# Designing a nanobody against a KTSC domain-containing protein

The target was a KTSC domain-containing protein from Paraburkholderia; the stretch used here may be one domain of a longer protein.

Target sequence: METNHITLDSVESSQIGAIGHDPLTNTLAMQFKAKKDAPVYHYANVDAAMFEALKTAESVGKHFATHIKAFPQKYPCTRIPAPEVEV

The binder was a nanobody of 118 residues, numbered sequentially along the chain rather than by an antibody scheme.

Starting binder sequence: QVQLVETGGGLVQAGGSLRLSCATSGFIDEDDVMGWYRQAPGKERELVASINDDGGANYADSVKGRFTISRDNAKNTISLEMNSLKPDDTAVYYCNIILLDPDEEPNWGQGTQVTVSS

Modelled complex:
Amino acid sequence: METNHITLDSVESSQIGAIGHDPLTNTLAMQFKAKKDAPVYHYANVDAAMFEALKTAESVGKHFATHIKAFPQKYPCTRIPAPEVEV
Amino acid sequence: QVQLVETGGGLVQAGGSLRLSCATSGFIDEDDVMGWYRQAPGKERELVASINDDGGANYADSVKGRFTISRDNAKNTISLEMNSLKPDDTAVYYCNIILLDPDEEPNWGQGTQVTVSS
């Protein structure tokens, strides 16, 4: 059984590179600007309304910082391992 | 690099007030959010208030209605006005830029001690 993949879309931000969402699990996926092989982070308990607000915010970085990152007990973060190399 | 100096802590009776100040230097991206954190003995550091560049603020539930974060861009300062203080507010208070990438290590200052006696 393979884990679900969350599609990431690029965003303009000083710190965030891409975001995605799985509405079945209420999981926000986030990739920060990094040199290469950046890990994906999952934030729990992010419903579709919260994701839409983040996606359409004037500043995605500012919105994430103030509404999600600031509340780690409500939105726990999990680091997702880098993808395996395919043959 | 941004440098941060916290001041304004002290000893105060329960129900009292204090105003903390954070002097900032260097360049802070307008996309970045500033925050006040606190760390009580034996506990993890927690964010208690945040403020963005246009003055929008958010608060932890434990301090809502009692603390007010403010920003003075002309003086490059972030302040935390603390009212109705409780013994549970006793902690070292720190200011910082809210780093979004969990793999990044924040650069903390010395902080300022707040002690609330009953």

The site combined three kinds of surface. A helix offered K62, A65, T66, K69 and A70, a mix of positive charge and small side chains. Neighboring strands offered the aromatics F32 and Y41 beside the basic R79, and loops added the polar S14, Q15 and S59. The starting binder met this surface with all three CDRs, using many acidic side chains and a leucine, L100, at the center of CDR3.

No binding was measured here: the structures, and every verdict on binding, are computed predictions. Each design was built on the current lead, which at the outset was the starting binder.

## 1. D53S, N58Y and D103E

Against the target, the form with D53S and N58Y in CDR2 and D103E in CDR3 was predicted to perform on a par with the current lead, which stayed in place. In the lead, the binder's D53 formed a salt bridge with the target's K62, and S53 all but lost that contact. Y58 packed on F71, where N58 had only grazed T66. E103 kept D103's hydrogen bond to Y41 and salt bridge with R79, and added packing on P39 and Y41. The neighboring D54 also picked up a salt bridge with K62, which may have offset the charge lost at 53.

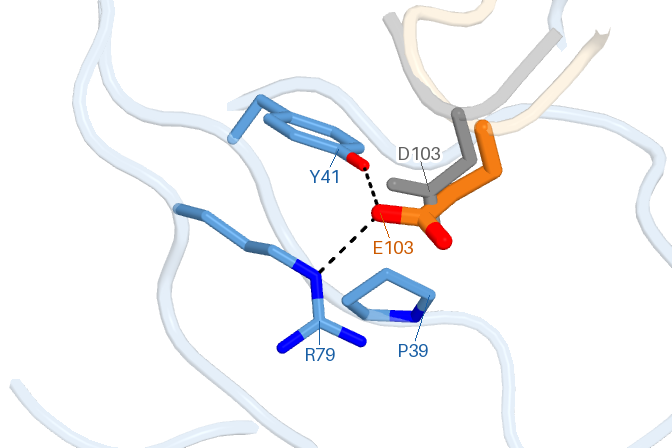
Close-up of D103E, with the old side chain in gray, the new one in orange and target residues P39, Y41 and R79 in blue. These views use one predicted model apiece and draw its polar contacts as dashes; the description keeps to bonds found in a majority of the models.

## 2. N52L and D53N

Per the model, the paired CDR2 substitutions N52L and D53N probably left recognition of the target intact, and the lead did not change. Both residues faced K62. L52 packed on that lysine much as N52 had, while N53 replaced the salt bridge of D53 with a hydrogen bond. Lysine has a long aliphatic chain as well as a charge, so it can plausibly accommodate either a greasy or a polar neighbor.

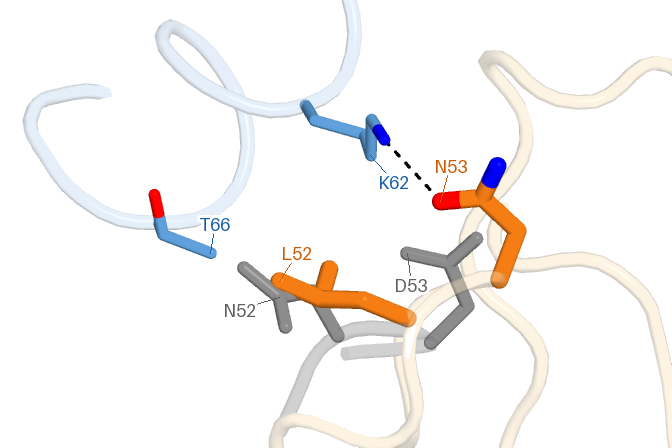
Close-up of N52L and D53N, with target residues K62 and T66.

## 3. D32S and Y59F

Should the binder carry D32S in CDR1 and Y59F in CDR2, its affinity would be expected to hold steady; the lead was kept. D32 had hydrogen-bonded to the target's Q15, and the shorter S32 scarcely reached it. Y59 had no steady partner on the target, and F59 did little more than brush F71. The backbone hydrogen bond from L100 to K69 also disappeared. Q15 carries no charge, so removing an acid opposite it may have cost little.

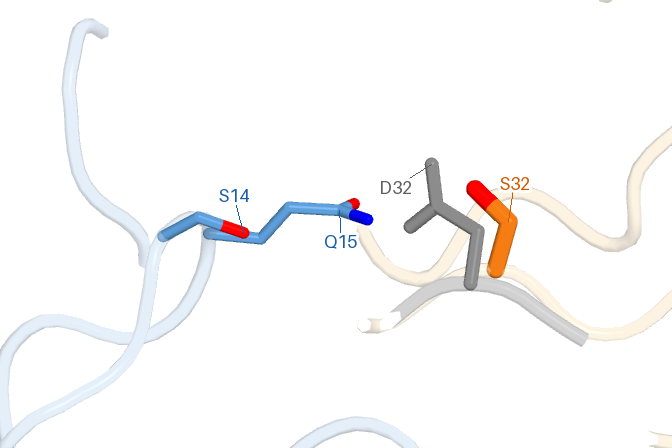
Close-up of D32S, with target residues S14 and Q15.

## 4. D31E

Put simply, D31E in CDR1 was predicted to make this binder stick to the target just as before, so the lead stood. D31 had a single hydrogen bond, to S59. E31 kept it and added hydrogen bonds to the side chains of S13 and S14 and to the backbone of S14 and G61, along with packing on S13. The extra length of glutamate probably explains the wider reach. Why these added contacts brought no predicted gain is not clear from the interface.

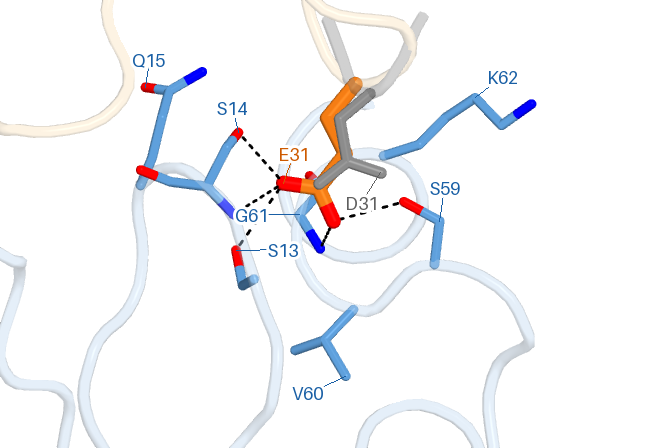
Close-up of D31E, with target residues S13, S14, Q15, S59, V60, G61 and K62.

## 5. D31S, L100V and D101W

The binder with D31S in CDR1 and L100V and D101W in CDR3 was predicted to underperform the current lead, and it was set aside. The lead had D31 bonded to S59, D101 packed on F32, and L100 buried among Q15, I16, F32, G61, F64 and A65, with backbone hydrogen bonds to Q15 and K69. The model could not place the new design reliably, so its own contacts cannot be read. Valine is smaller than leucine and tryptophan far larger than aspartate, so the fit of CDR3 may have suffered, but the three effects cannot be separated.

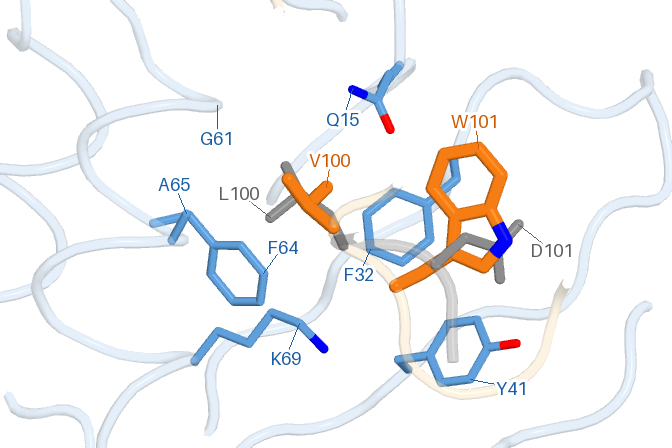
Close-up of L100V and D101W, with target residues Q15, F32, Y41, G61, F64, A65 and K69.

## 6. D53N

Against the target, the D53N form was predicted to perform on a par with the current lead, which again remained. This was the CDR2 change seen earlier beside N52L, now on its own. N53 hydrogen-bonded to K62 in place of the salt bridge made by D53. Retaining a polar partner for the lysine was apparently enough, and a full negative charge at 53 did not seem essential.

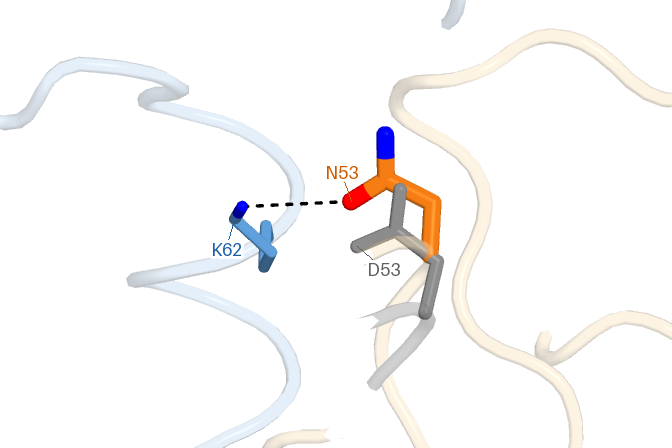
Close-up of D53N, with target residue K62.

## 7. D103E

Per the model, D103E in CDR3 probably left recognition of the target intact, and the lead was unchanged. E103 reproduced both contacts of D103, the hydrogen bond to Y41 and the salt bridge with R79. The two side chains carry the same charge and differ only in length, which fits the even result.

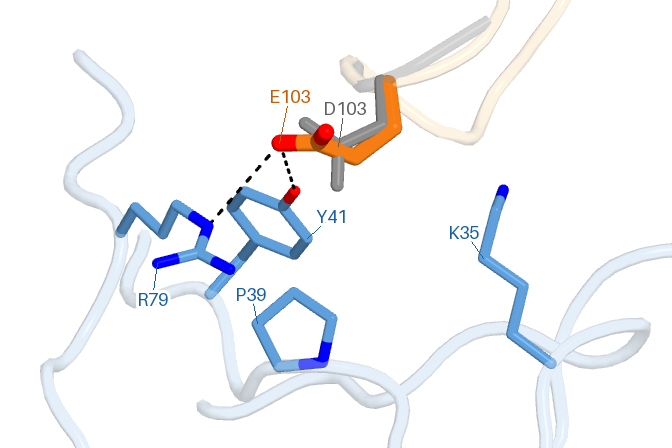
Close-up of D103E, with target residues K35, P39, Y41 and R79.

## 8. I98R and P102I

Should the binder carry I98R and P102I, both in CDR3, its affinity would be expected to fall; the lead was retained. I98 had lightly touched Q15, A65 and K69, and P102 had packed on the aromatic pair F32 and Y41. No dependable arrangement emerged for the new side chains. Arginine at 98 would bring a positive charge toward K69, a likely source of repulsion, though the share owed to P102I is unknown.

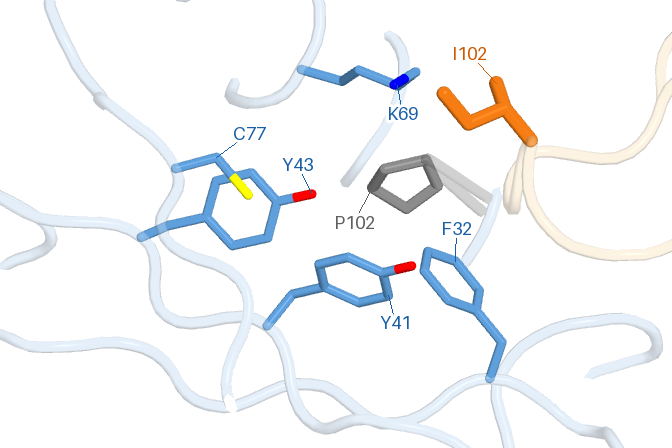
Close-up of P102I, with target residues F32, Y41, Y43, K69 and C77.

## 9. D31M, V33R and L100Y

Put simply, D31M and V33R in CDR1 with L100Y in CDR3 were predicted to make this binder stick to the target less tightly, and the lead held. D31 had bonded to S59, V33 had packed on K62, A65 and T66, and L100 had filled the central pocket of contacts around Q15, F64 and A65. The modelled position of the new design was too uncertain to interpret. Replacing a small, greasy valine with a large, positive arginine next to K62 probably did not help, but no single substitution can be blamed.

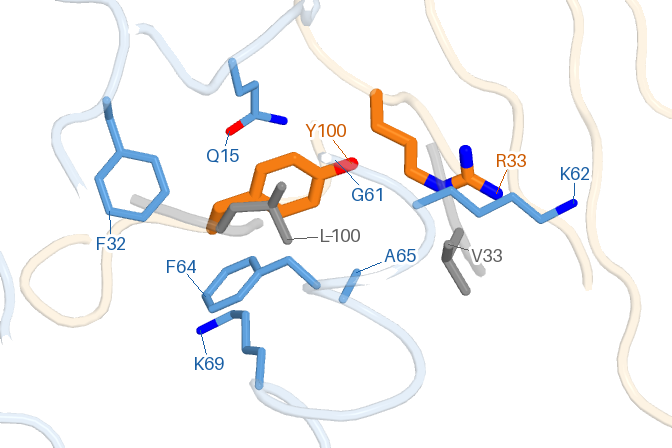
Close-up of L100Y and V33R, with target residues Q15, F32, G61, K62, F64, A65 and K69.

## 10. D31E, G56E and D103E

The binder with D31E in CDR1, G56E in CDR2 and D103E in CDR3 was predicted to outbind the current lead, and all three substitutions were carried forward. E31 kept the hydrogen bond to S59, and E103 kept its links to Y41 and R79 while also packing on Y41. G56 had made no steady contact; E56 packed on T66 and hydrogen-bonded to H67. Elsewhere, N52 and N58 gained hydrogen bonds to T66, the latter to its backbone, and D54 gained a salt bridge with K62. D31E and D103E had each looked neutral alone, so the new contacts of E56 may have mattered, but G56E was not tested by itself.

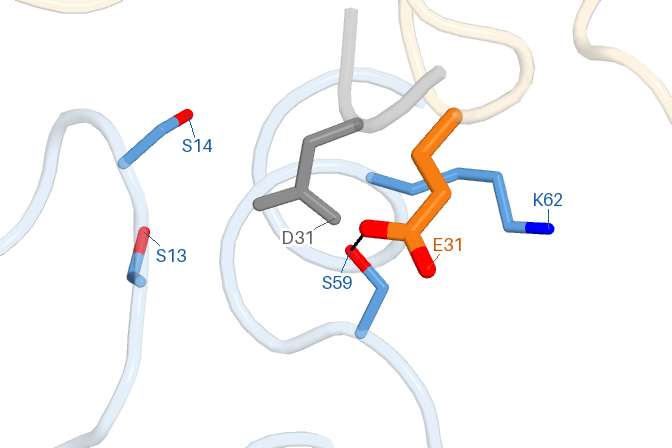
Close-up of D31E, with target residues S13, S14, S59 and K62.

## 11. N58Y and L99H

Against the target, the form with N58Y in CDR2 and L99H in CDR3 was predicted to perform better than the current lead, and it took over that role. Y58 kept the packing on F71 but gave up N58's hydrogen bond to the backbone of T66. At 99, where leucine had only grazed K69, the backbone of H99 now hydrogen-bonded to that lysine. D29 gained hydrogen bonds to S14 and Q15, while E31 lost S59, and N52 and E56 lost contacts with T66. An aromatic ring suits F71, which may have helped, but the two substitutions were not separated.

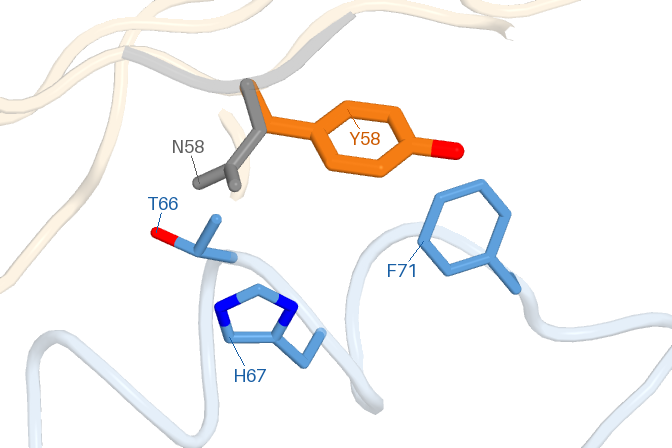
Close-up of N58Y, with the old binder laid onto the new pose and target residues T66, H67 and F71.

## 12. D32R, Y58F and L100F

Per the model, D32R in CDR1, Y58F in CDR2 and L100F in CDR3 together probably impaired recognition of the target severely, and the lead was kept. It had D32 bonded to Q15, Y58 packed on F71, and L100 packed on Q15, I16, G61, F64 and A65. The replacements could not be positioned with any confidence. Phenylalanine is bulkier than leucine and may have crowded a spot already closely surrounded, although the charge reversal at 32 came with it.

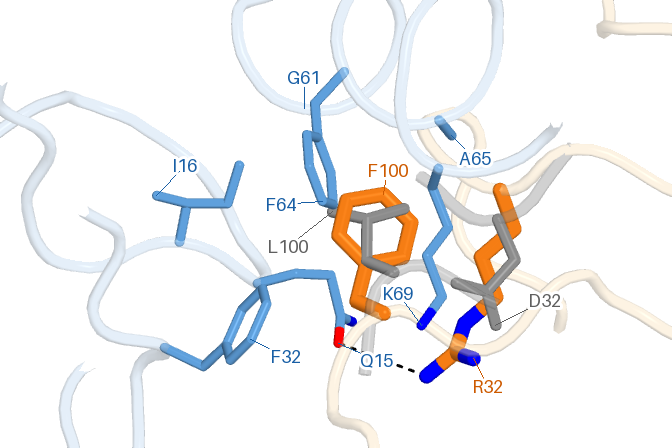
Close-up of L100F and D32R, with target residues Q15, I16, F32, G61, F64, A65 and K69.

## 13. L100G

Should the binder carry L100G in CDR3, its affinity would be expected to rise, and this single substitution was carried forward. On paper it gave up a lot: all of leucine's packing on Q15, I16, G61, F64 and A65. In return, the backbone of G100 hydrogen-bonded to Q15 and K69. E31 also packed on Q15, V33 packed on T66, and N52 regained its hydrogen bond to T66, while P102 lost C77 and E103 lost its packing on Y41. With no side chain to accommodate, the loop may have settled closer to the target.

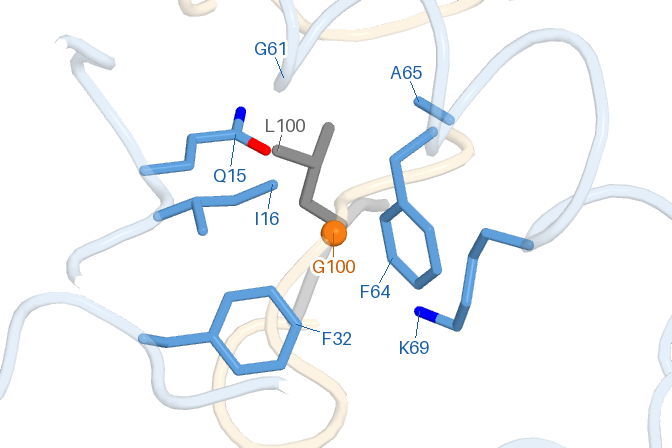
Close-up of L100G, with target residues Q15, I16, F32, G61, F64, A65 and K69.

## 14. E31D and H99L

Put simply, E31D in CDR1 and H99L in CDR3 were predicted to make this binder stick to the target far less tightly, and the lead stayed. Both substitutions restored the starting residues. By now E31 had hydrogen bonds to S13, S14 and the backbone of S14 and Q15, and H99 bonded to Q15 and, through its backbone, to K69. The model gave no trustworthy placement for D31 or L99. A shorter acid and a nonpolar leucine would both be less suited to these polar loops, but which one did the harm is unresolved.

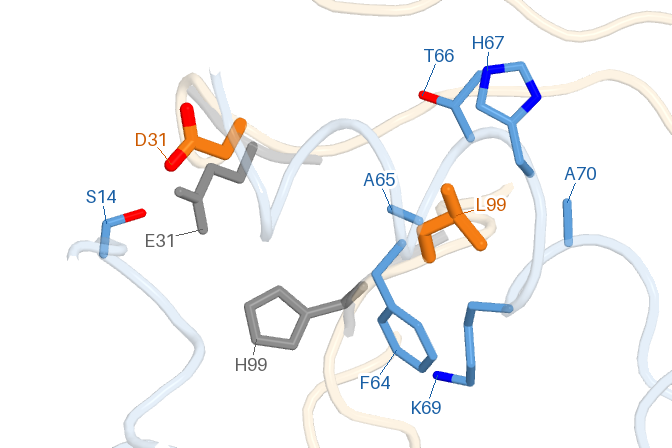
Close-up of E31D and H99L, with the variant laid onto the earlier design's pose and target residues S14, F64, A65, T66, H67, K69 and A70.

## 15. E30Y and E56Y

The binder with E30Y in CDR1 and E56Y in CDR2 was predicted to underperform the current lead by a wide margin, so nothing was carried forward. E30 had come only lightly against K62, while E56 had hydrogen-bonded to H67. Neither tyrosine could be placed reliably. The pair removed two negative charges from a binder facing a basic patch, which may be part of the reason, but the substitutions were not tried apart.

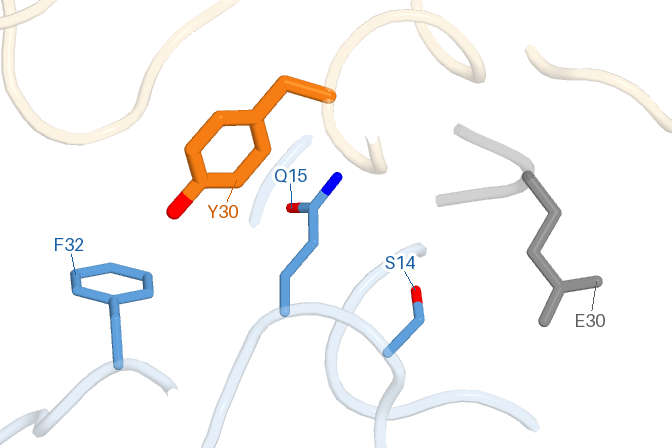
Close-up of E30Y, with the variant laid onto the earlier design's pose and target residues S14, Q15 and F32.

## 16. E104D

Against the target, the E104D form was predicted to perform worse than the current lead, which was left as it stood. Residue 104, in CDR3, had no steady contact with the target as either glutamate or aspartate. The losses appeared in CDR2 instead: N52's hydrogen bond to T66, D54's packing on K62 and E56's hydrogen bond to H67. How so small a change at 104 would disturb them is not explained by the contacts.

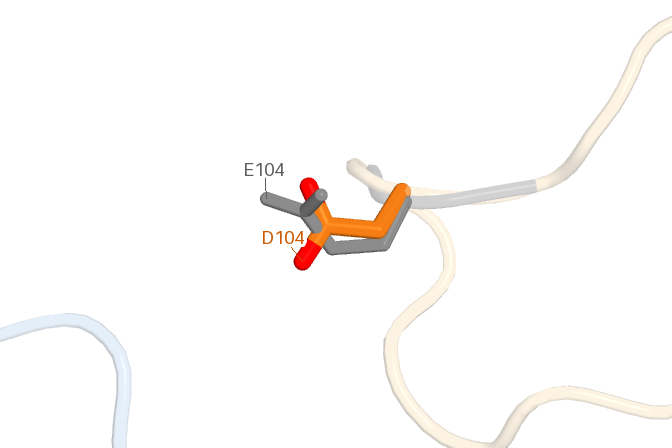
Close-up of E104D, where no target residue is close enough to be drawn.

## The final design

The best design overall was the one reached with L100G. It carried D31E, G56E, N58Y, D103E, L99H and L100G, and was predicted to bind far better than the starting binder. Its modelled interface deserves only moderate confidence.

Final binder sequence: QVQLVETGGGLVQAGGSLRLSCATSGFIDEEDVMGWYRQAPGKERELVASINDDGEAYYADSVKGRFTISRDNAKNTISLEMNSLKPDDTAVYYCNIIHGDPEEEPNWGQGTQVTVSS

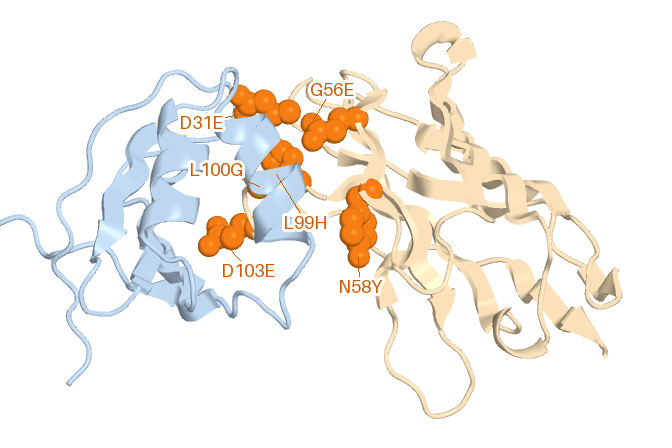
The whole final complex, with the target in pale blue, the binder in pale orange and the side chains that differ from the start as orange spheres.

## What this target wants from a binder

The predictions favor acidic side chains set against the target's basic and polar groups. At 103, either aspartate or glutamate served, pairing with R79 and Y41. D54 answered K62, which left 53 tolerant of asparagine and, in one mixed design, serine. Glutamate at 31 reached the S13 to Q15 loop; it was neutral alone at first, and going back to aspartate was costly only alongside H99L. Glutamate at 56 met H67, with support that comes only from combined substitutions.

The greasy contacts called for moderate size. V33 sat against A65 and T66, I98 against A65, K69 and A70, and P102 against F32 and Y41; designs that changed them fared worse, always with other substitutions present. Tyrosine at 58 suited F71.

The clearest single lesson concerns position 100, where glycine was favored over leucine and backbone hydrogen bonds to Q15 and K69 took the place of side-chain packing. Valine, tyrosine and phenylalanine there appeared only in weaker combinations. Histidine at 99 looks worth keeping, with the same caution.

The predictions advise against adding positive charge near K62 and K69, or bulk at the center of CDR3. They also favor leaving E104 alone, even though it does not touch the target.